Target, an invasion associated locus B family protein: MFARKFAPALVFVAFGAGIAHAEVPVRIDQFDHWGAYSYKSGDSVSCYVLSRPVSQQPATVDHGDNFFIVSRLSPGDKLVPEAAMGYDLKDGAQMTAAVGDKTFPMFTKDRHGWVRDETQEPSMISAMKGGAQLELQATSKRGTATSYSYSLSGITAALKRIETCR

Starting minibinder: MNKFSEFQLKRLKLKFFIAMELGSDDYADYLKDLLSKAGYDVSTLSPDMSAEEIDEFFEELAKQ

Predicted complex (target, then binder):
Amino acid sequence: MFARKFAPALVFVAFGAGIAHAEVPVRIDQFDHWGAYSYKSGDSVSCYVLSRPVSQQPATVDHGDNFFIVSRLSPGDKLVPEAAMGYDLKDGAQMTAAVGDKTFPMFTKDRHGWVRDETQEPSMISAMKGGAQLELQATSKRGTATSYSYSLSGITAALKRIETCR
Amino acid sequence: MNKFSEFQLKRLKLKFFIAMELGSDDYADYLKDLLSKAGYDVSTLSPDMSAEEIDEFFEELAKQ
Repeated sequence: MFARKFAPALVFVAFGAGIAHAEVPVRIDQFDHWGAYSYKSGDSVSCYVLSRPVSQQPATVDHGDNFFIVSRLSPGDKLVPEAAMGYDLKDGAQMTAAVGDKTFPMFTKDRHGWVRDETQEPSMISAMKGGAQLELQATSKRGTATSYSYSLSGITAALKRIETCR
Repeated sequence: MNKFSEFQLKRLKLKFFIAMELGSDDYADYLKDLLSKAGYDVSTLSPDMSAEEIDEFFEELAKQ
């Protein structure tokens, strides 16, 4: 019998690179600033692409964990763009996403934002595929104006990758 | 209390998996708080659970 008992730290250590777990979602691939992911839930497969901001303003505050998601819950479902913030948003405050000269007002609740007019979601996704950066503007619950820049480099490839997510 | 629809629960599960992928304990705790405020028992939900255990947790919530 080996001194495996001293290795409890080994089993749970920094090697959390996912080789020792049955973790879902599975990262399919990384396309520059956008990761593509899938997970199986019951009889369906959900897929999404995910990025974190390349810049956050004001630089002097703790923004928490912020990210932007484009997801579909099942094959054939629409793609849903969504912002996730590391803080509570101000009730009634407007969040806006801009790609180039196109602007998309966002509905907000708690820490999340979605395209206010859901019929414009395909237009936002098309703009993201054709643009270099997405600029997000928000207001925290305390009234702090915040802004985020997301690189769109890789999003077209990431979105194409999840089209084959079966 | 305002229970979530089946569609909303599926989206919350997806976001919980994202919290695990990002290693964001704060986001995971926020999602648990949302579920708790809606009246769900979240005492067993943890980012240390397997994906299968998390699937089962959310399936049990949907039965309410």

The site was a sheet face carrying target Y37, Y39, Y48, L50, F67, I69 and H112, bordered by loops containing D65, L73 and R111. The binder had three helices and made most of its contacts through the first two. All structures were computed, and every binding outcome is a prediction from a modelled interface, not a measurement.

Each design was built on the best so far, called the baseline, and its changes were discarded unless it became the new baseline. Changed residues are always the binder's.

## Design 1: Y30R

Y30, in helix 2, lay against target D110, R111 and H112 and hydrogen-bonded to the R111 backbone. With arginine there, the design was predicted to bind far more weakly. No reliable pose emerged, but a flexible cation probably replaced the ring poorly, especially beside target R111.

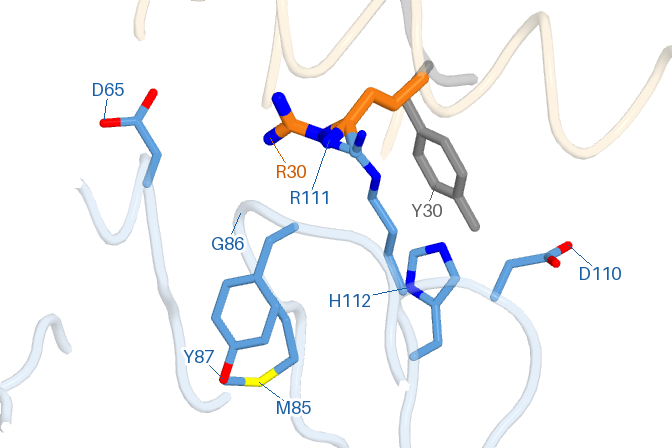
Y30R near target D110, R111 and H112, with the old side chain gray, the new one orange and target residues blue. These views use one predicted model apiece and draw its polar contacts as dashes; the description keeps to bonds found in a majority of the models.

## Design 2: Y30D

Aspartate replaced the same tyrosine against target D110, R111 and H112. This was predicted to diminish binding sharply, and the binder's placement became uncertain. Aspartate could in principle pair with target R111, but was likely too small to cover the ring's surface.

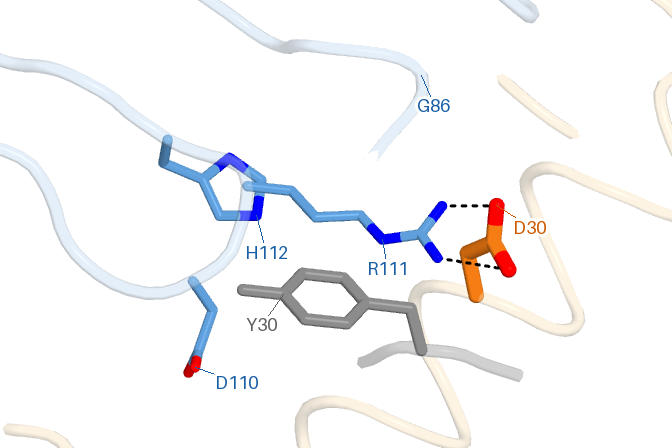
Y30D beside target G86, D110, R111 and H112.

## Design 3: F17K

F17, in helix 1, rested on target P25 and Y39. The lysine variant was predicted to bind more weakly. Its contacts could not be assigned, though lost aromatic packing is a plausible cause.

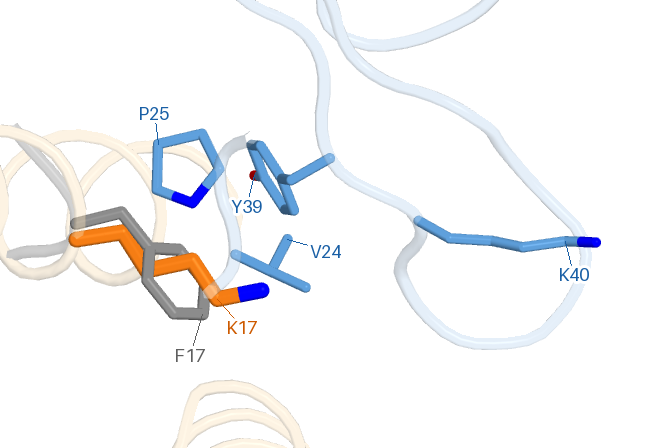
F17K overlaid on the earlier design's pose, near target V24, P25, Y39 and K40.

## Design 4: E21F + Y27T

E21 touched target Y37, while Y27 contacted target F67 and H112 and hydrogen-bonded to the latter. Together the changes were predicted to diminish binding greatly, leaving no dependable pose. Threonine probably lacked the tyrosine's reach, but either change could have contributed.

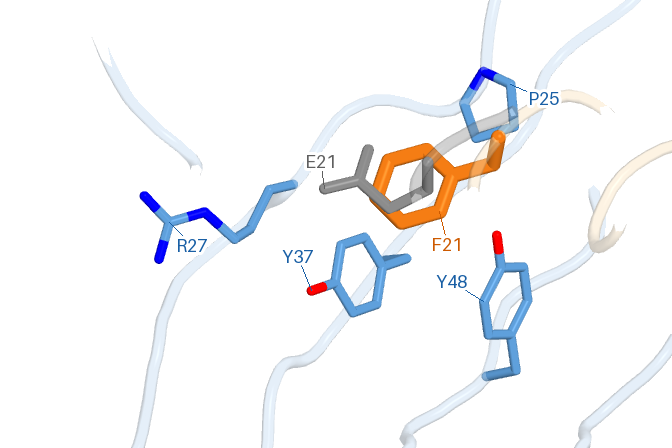
E21F among target P25, R27, Y37 and Y48.

## Design 5: L14S + L34M

L14 sat against target Y48, and L34 only grazed target D110. This design was predicted to bind much more weakly. It could not be placed with confidence; serine may have left a gap over the hydrophobic sheet, though its effect was not isolated.

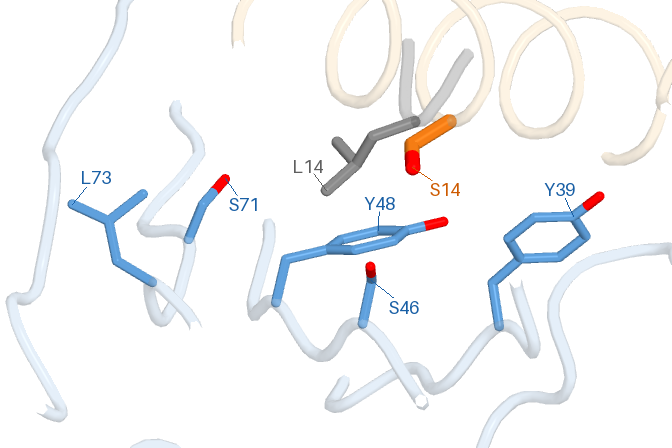
L14S near target Y39, Y48, S71 and L73.

## Design 6: F7R + S50T

F7 leaned on target L73, while the loop residue S50 had no lasting target contact. The pair was predicted to boost binding greatly and became the baseline.

R7 kept the contact with target L73 and added a salt bridge to D77; T50 remained unengaged. Binder K10 gained hydrogen bonds to target S74 and the L73 backbone, and binder D55 to target S41, although binder R11 lost its bridge to target E82. Arginine likely suited this edge by offering both a nonpolar stem and a charged tip, but it was never tested alone.

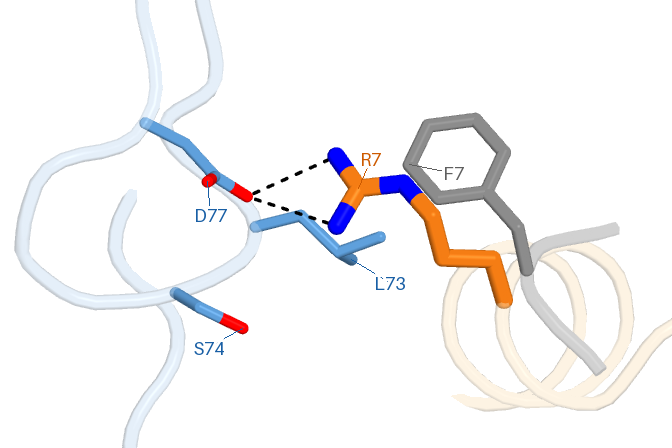
F7R beside target L73, S74 and D77.

## Design 7: K15E + E21I

K15 formed a salt bridge with target E82 and touched H112; binder E21 met target Y37. The variant was predicted to bind more weakly. E15 hydrogen-bonded to target H112 but put a negative charge near E82. That repulsion may have outweighed I21's broader packing on target P25, Y37 and Y48, and binder R11's restored bridge to E82.

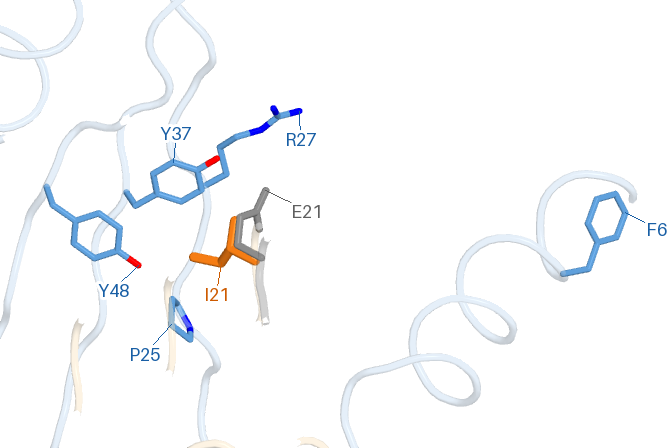
E21I near target P25, R27, Y37 and Y48.

## Design 8: E21D + L22M

At the end of helix 1, E21 contacted target Y37 and L22 contacted target R52 and F67. Changing both was predicted to diminish binding. D21 added a hydrogen bond to target Y48 and M22 reached target L50, but the binder shifted and its K10 lost the bond to the target L73 backbone. The shift may have cost more than the additions returned.

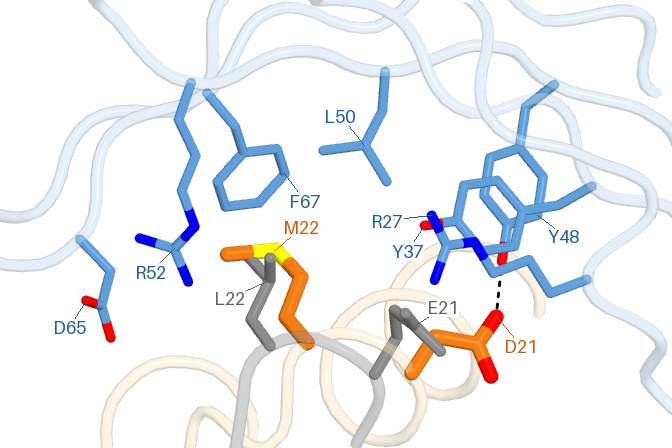
E21D + L22M with target Y37, Y48, L50, R52 and F67.

## Design 9: K15L + Y30H

K15 paired with target E82, and Y30 covered target D110, R111 and H112. The resulting design was predicted to bind more weakly. L15 touched target F67, and binder R11 took up the E82 bridge. H30 hydrogen-bonded to target R111 and H112 but packed only against R111, suggesting that polar bonds did not replace the larger ring's coverage. K15L may also have mattered.

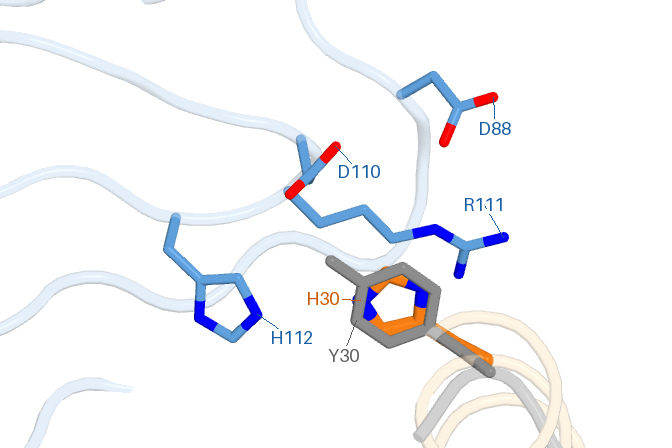
Y30H near target D88, D110, R111 and H112.

## Design 10: Y30Q + L34Y

Y30 spanned target D110 to H112, while L34, a helical turn away, brushed target D110. A steep drop in binding was predicted, with no trustworthy pose. A tyrosine at 34 apparently could not stand in for the one at 30.

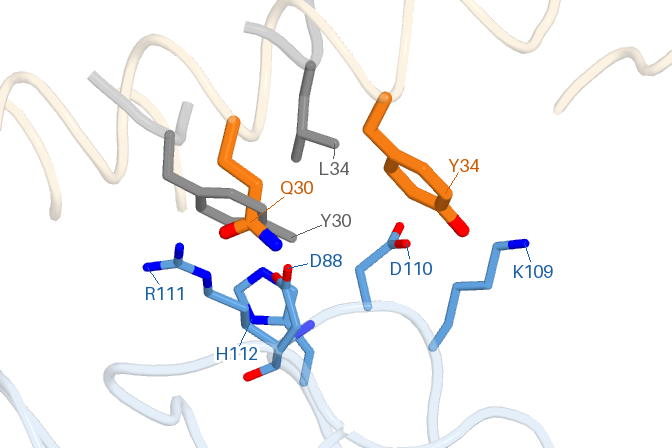
Y30Q + L34Y beside target K109, D110, R111 and H112.

## Design 11: R11Y + P47Y

R11 hydrogen-bonded to target S71 and touched L73; the binder's loop residue P47 had no stable target partner. These changes were predicted to diminish binding. Y11 kept only the L73 contact, Y47 found no partner, and binder K10 lost a hydrogen bond to target S44. The lost polar contacts may explain this, as might removing the loop's proline.

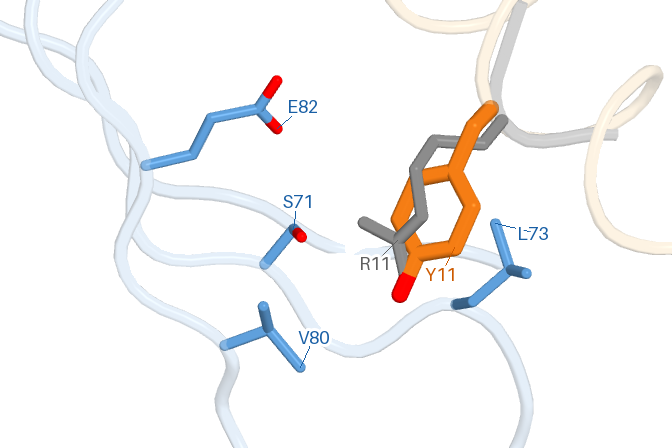
R11Y among target S71, L73, V80 and E82.

## Design 12: Y30Q + L34R

Glutamine again replaced the ring covering target D110 to H112, now with arginine replacing the leucine that skimmed D110. The binder was predicted to bind far more weakly, and its position was unresolved. The shared loss of Y30 is the likeliest link to design 10.

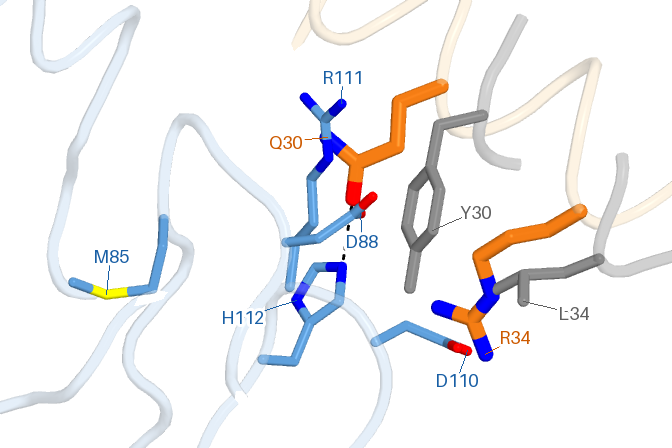
Y30Q + L34R near target D88, D110, R111 and H112.

## Design 13: S24N + D48H

S24, in the loop after helix 1, touched and hydrogen-bonded to target D65; binder D48 made no persistent target contact. The combination was predicted to diminish binding severely. No clear pose was available to explain why, though asparagine may have fitted the short turn poorly.

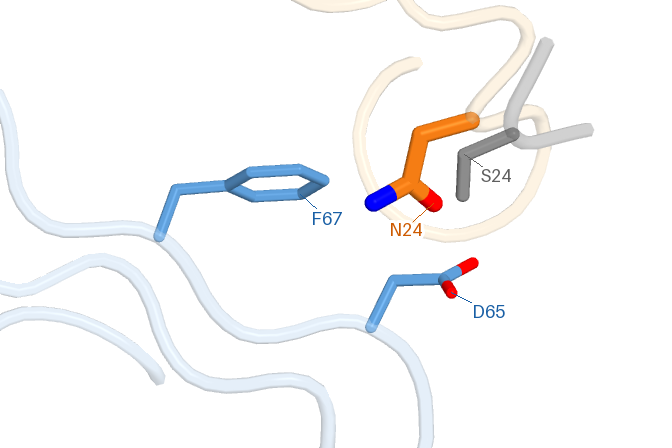
S24N beside target D65 and F67.

## Design 14: L14M + K15L

L14 contacted target Y48, and K15 engaged target E82 and H112. This design was predicted to bind more tightly, and both changes were carried forward.

In a shifted pose, M14 reached target Y39, Y48, I69, S71 and L73, while L15 stayed against target H112. Binder R11 regained target E82, hydrogen-bonded to H112 and touched W114. Binder K10 lost its bond to the target L73 backbone, and binder Y27 its packing on H112. Flexible methionine probably fitted the sheet better while R11 took over the charge pairing, but neither change can be credited alone.

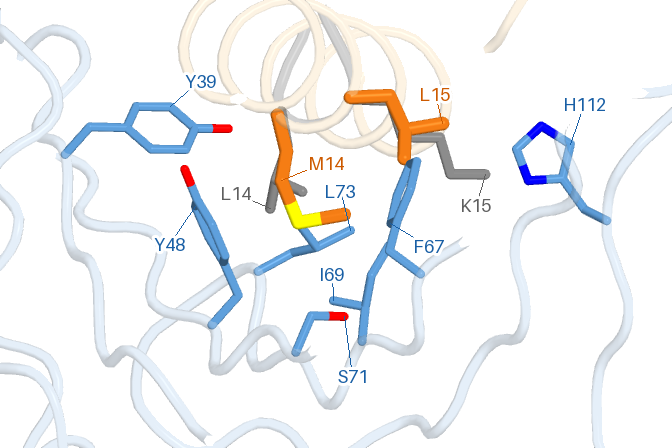
L14M + K15L with target Y39, Y48, I69, S71, L73 and H112.

## Design 15: K13Q

K13 lay on target Y39 and hydrogen-bonded to S41. Glutamine was predicted to boost binding and joined the baseline. It kept both contacts and added a hydrogen bond to the target K40 backbone. Binder K10 traded target L73 and S74 for S41, binder D55 released S41, and binder E59 touched target G42. A neutral amide, able to donate and accept hydrogen bonds, likely suited this exposed backbone.

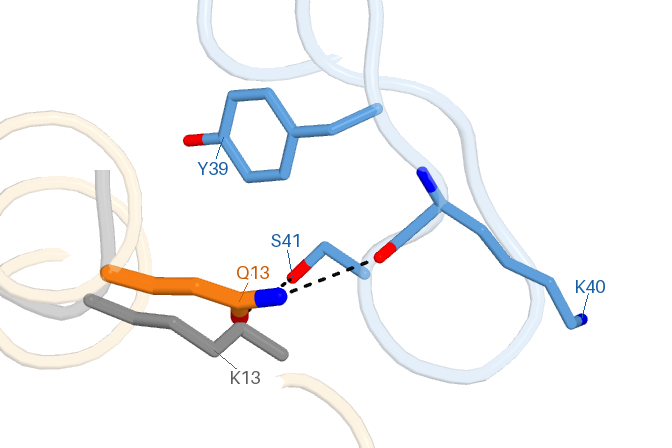
K13Q beside target Y39, K40 and S41.

## Design 16: M14R + P47K

M14 nestled among target Y39, Y48, I69 and S71, while P47 had no regular target contact. The variant was predicted to bind much more weakly. R14 hydrogen-bonded to target S46 but lost Y39 and I69, and K47 stayed unengaged. Binder K10 and Q13 lost their bonds to target S41 and K40, respectively. Placing a charge in a largely hydrophobic patch was the probable cost.

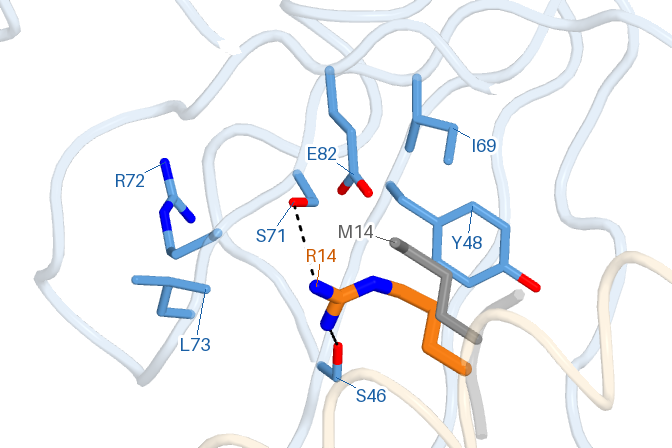
M14R among target S46, Y48, I69 and S71.

## Design 17: Y27L

Y27 rested on target F67 and hydrogen-bonded to H112. Leucine was predicted to diminish binding greatly. It kept the F67 contact but could not make the hydrogen bond, and binder Y30 lost its bonds to target R111 and H112. The tyrosine at 27 probably helped seat helix 2.

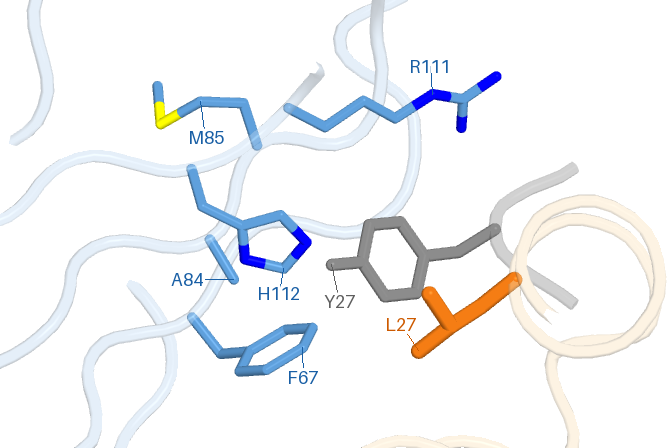
Y27L near target F67, A84, R111 and H112.

## What the predictions favor

Design 15 was the best overall, carrying F7R + K13Q + L14M + K15L + S50T, and was predicted to bind far more tightly than the start.

Final sequence: MNKFSERQLKRLQMLFFIAMELGSDDYADYLKDLLSKAGYDVSTLSPDMTAEEIDEFFEELAKQ

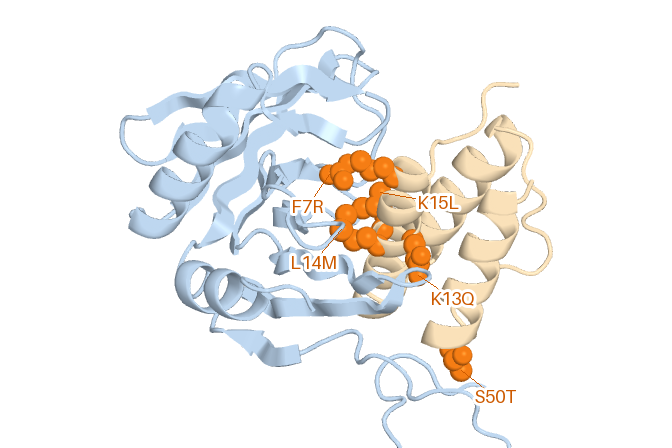
The final complex, with the target pale blue, the binder pale orange and side chains that differ from the start as orange spheres.

The predictions favor a nonpolar face on helix 1, with binder M14, F17, I18 and L22 covering the target's aromatic and aliphatic sheet, and L15 beside target H112. Around it they favor matched polar groups: binder R7 and R11 for target D77 and E82, binder K10 and Q13 for target Y39 to S41, and binder S24 for target D65. On helix 2, they favor tyrosines at 27 and 30, combining packing with hydrogen bonds around target R111 and H112. Binder I18 was never varied, and T50 had no evident role.

They argue most clearly against replacing either tyrosine or putting lysine at 17. Less directly, because the changes came in pairs, they discourage a small polar or charged residue at 14 and an acid at 15, next to target E82.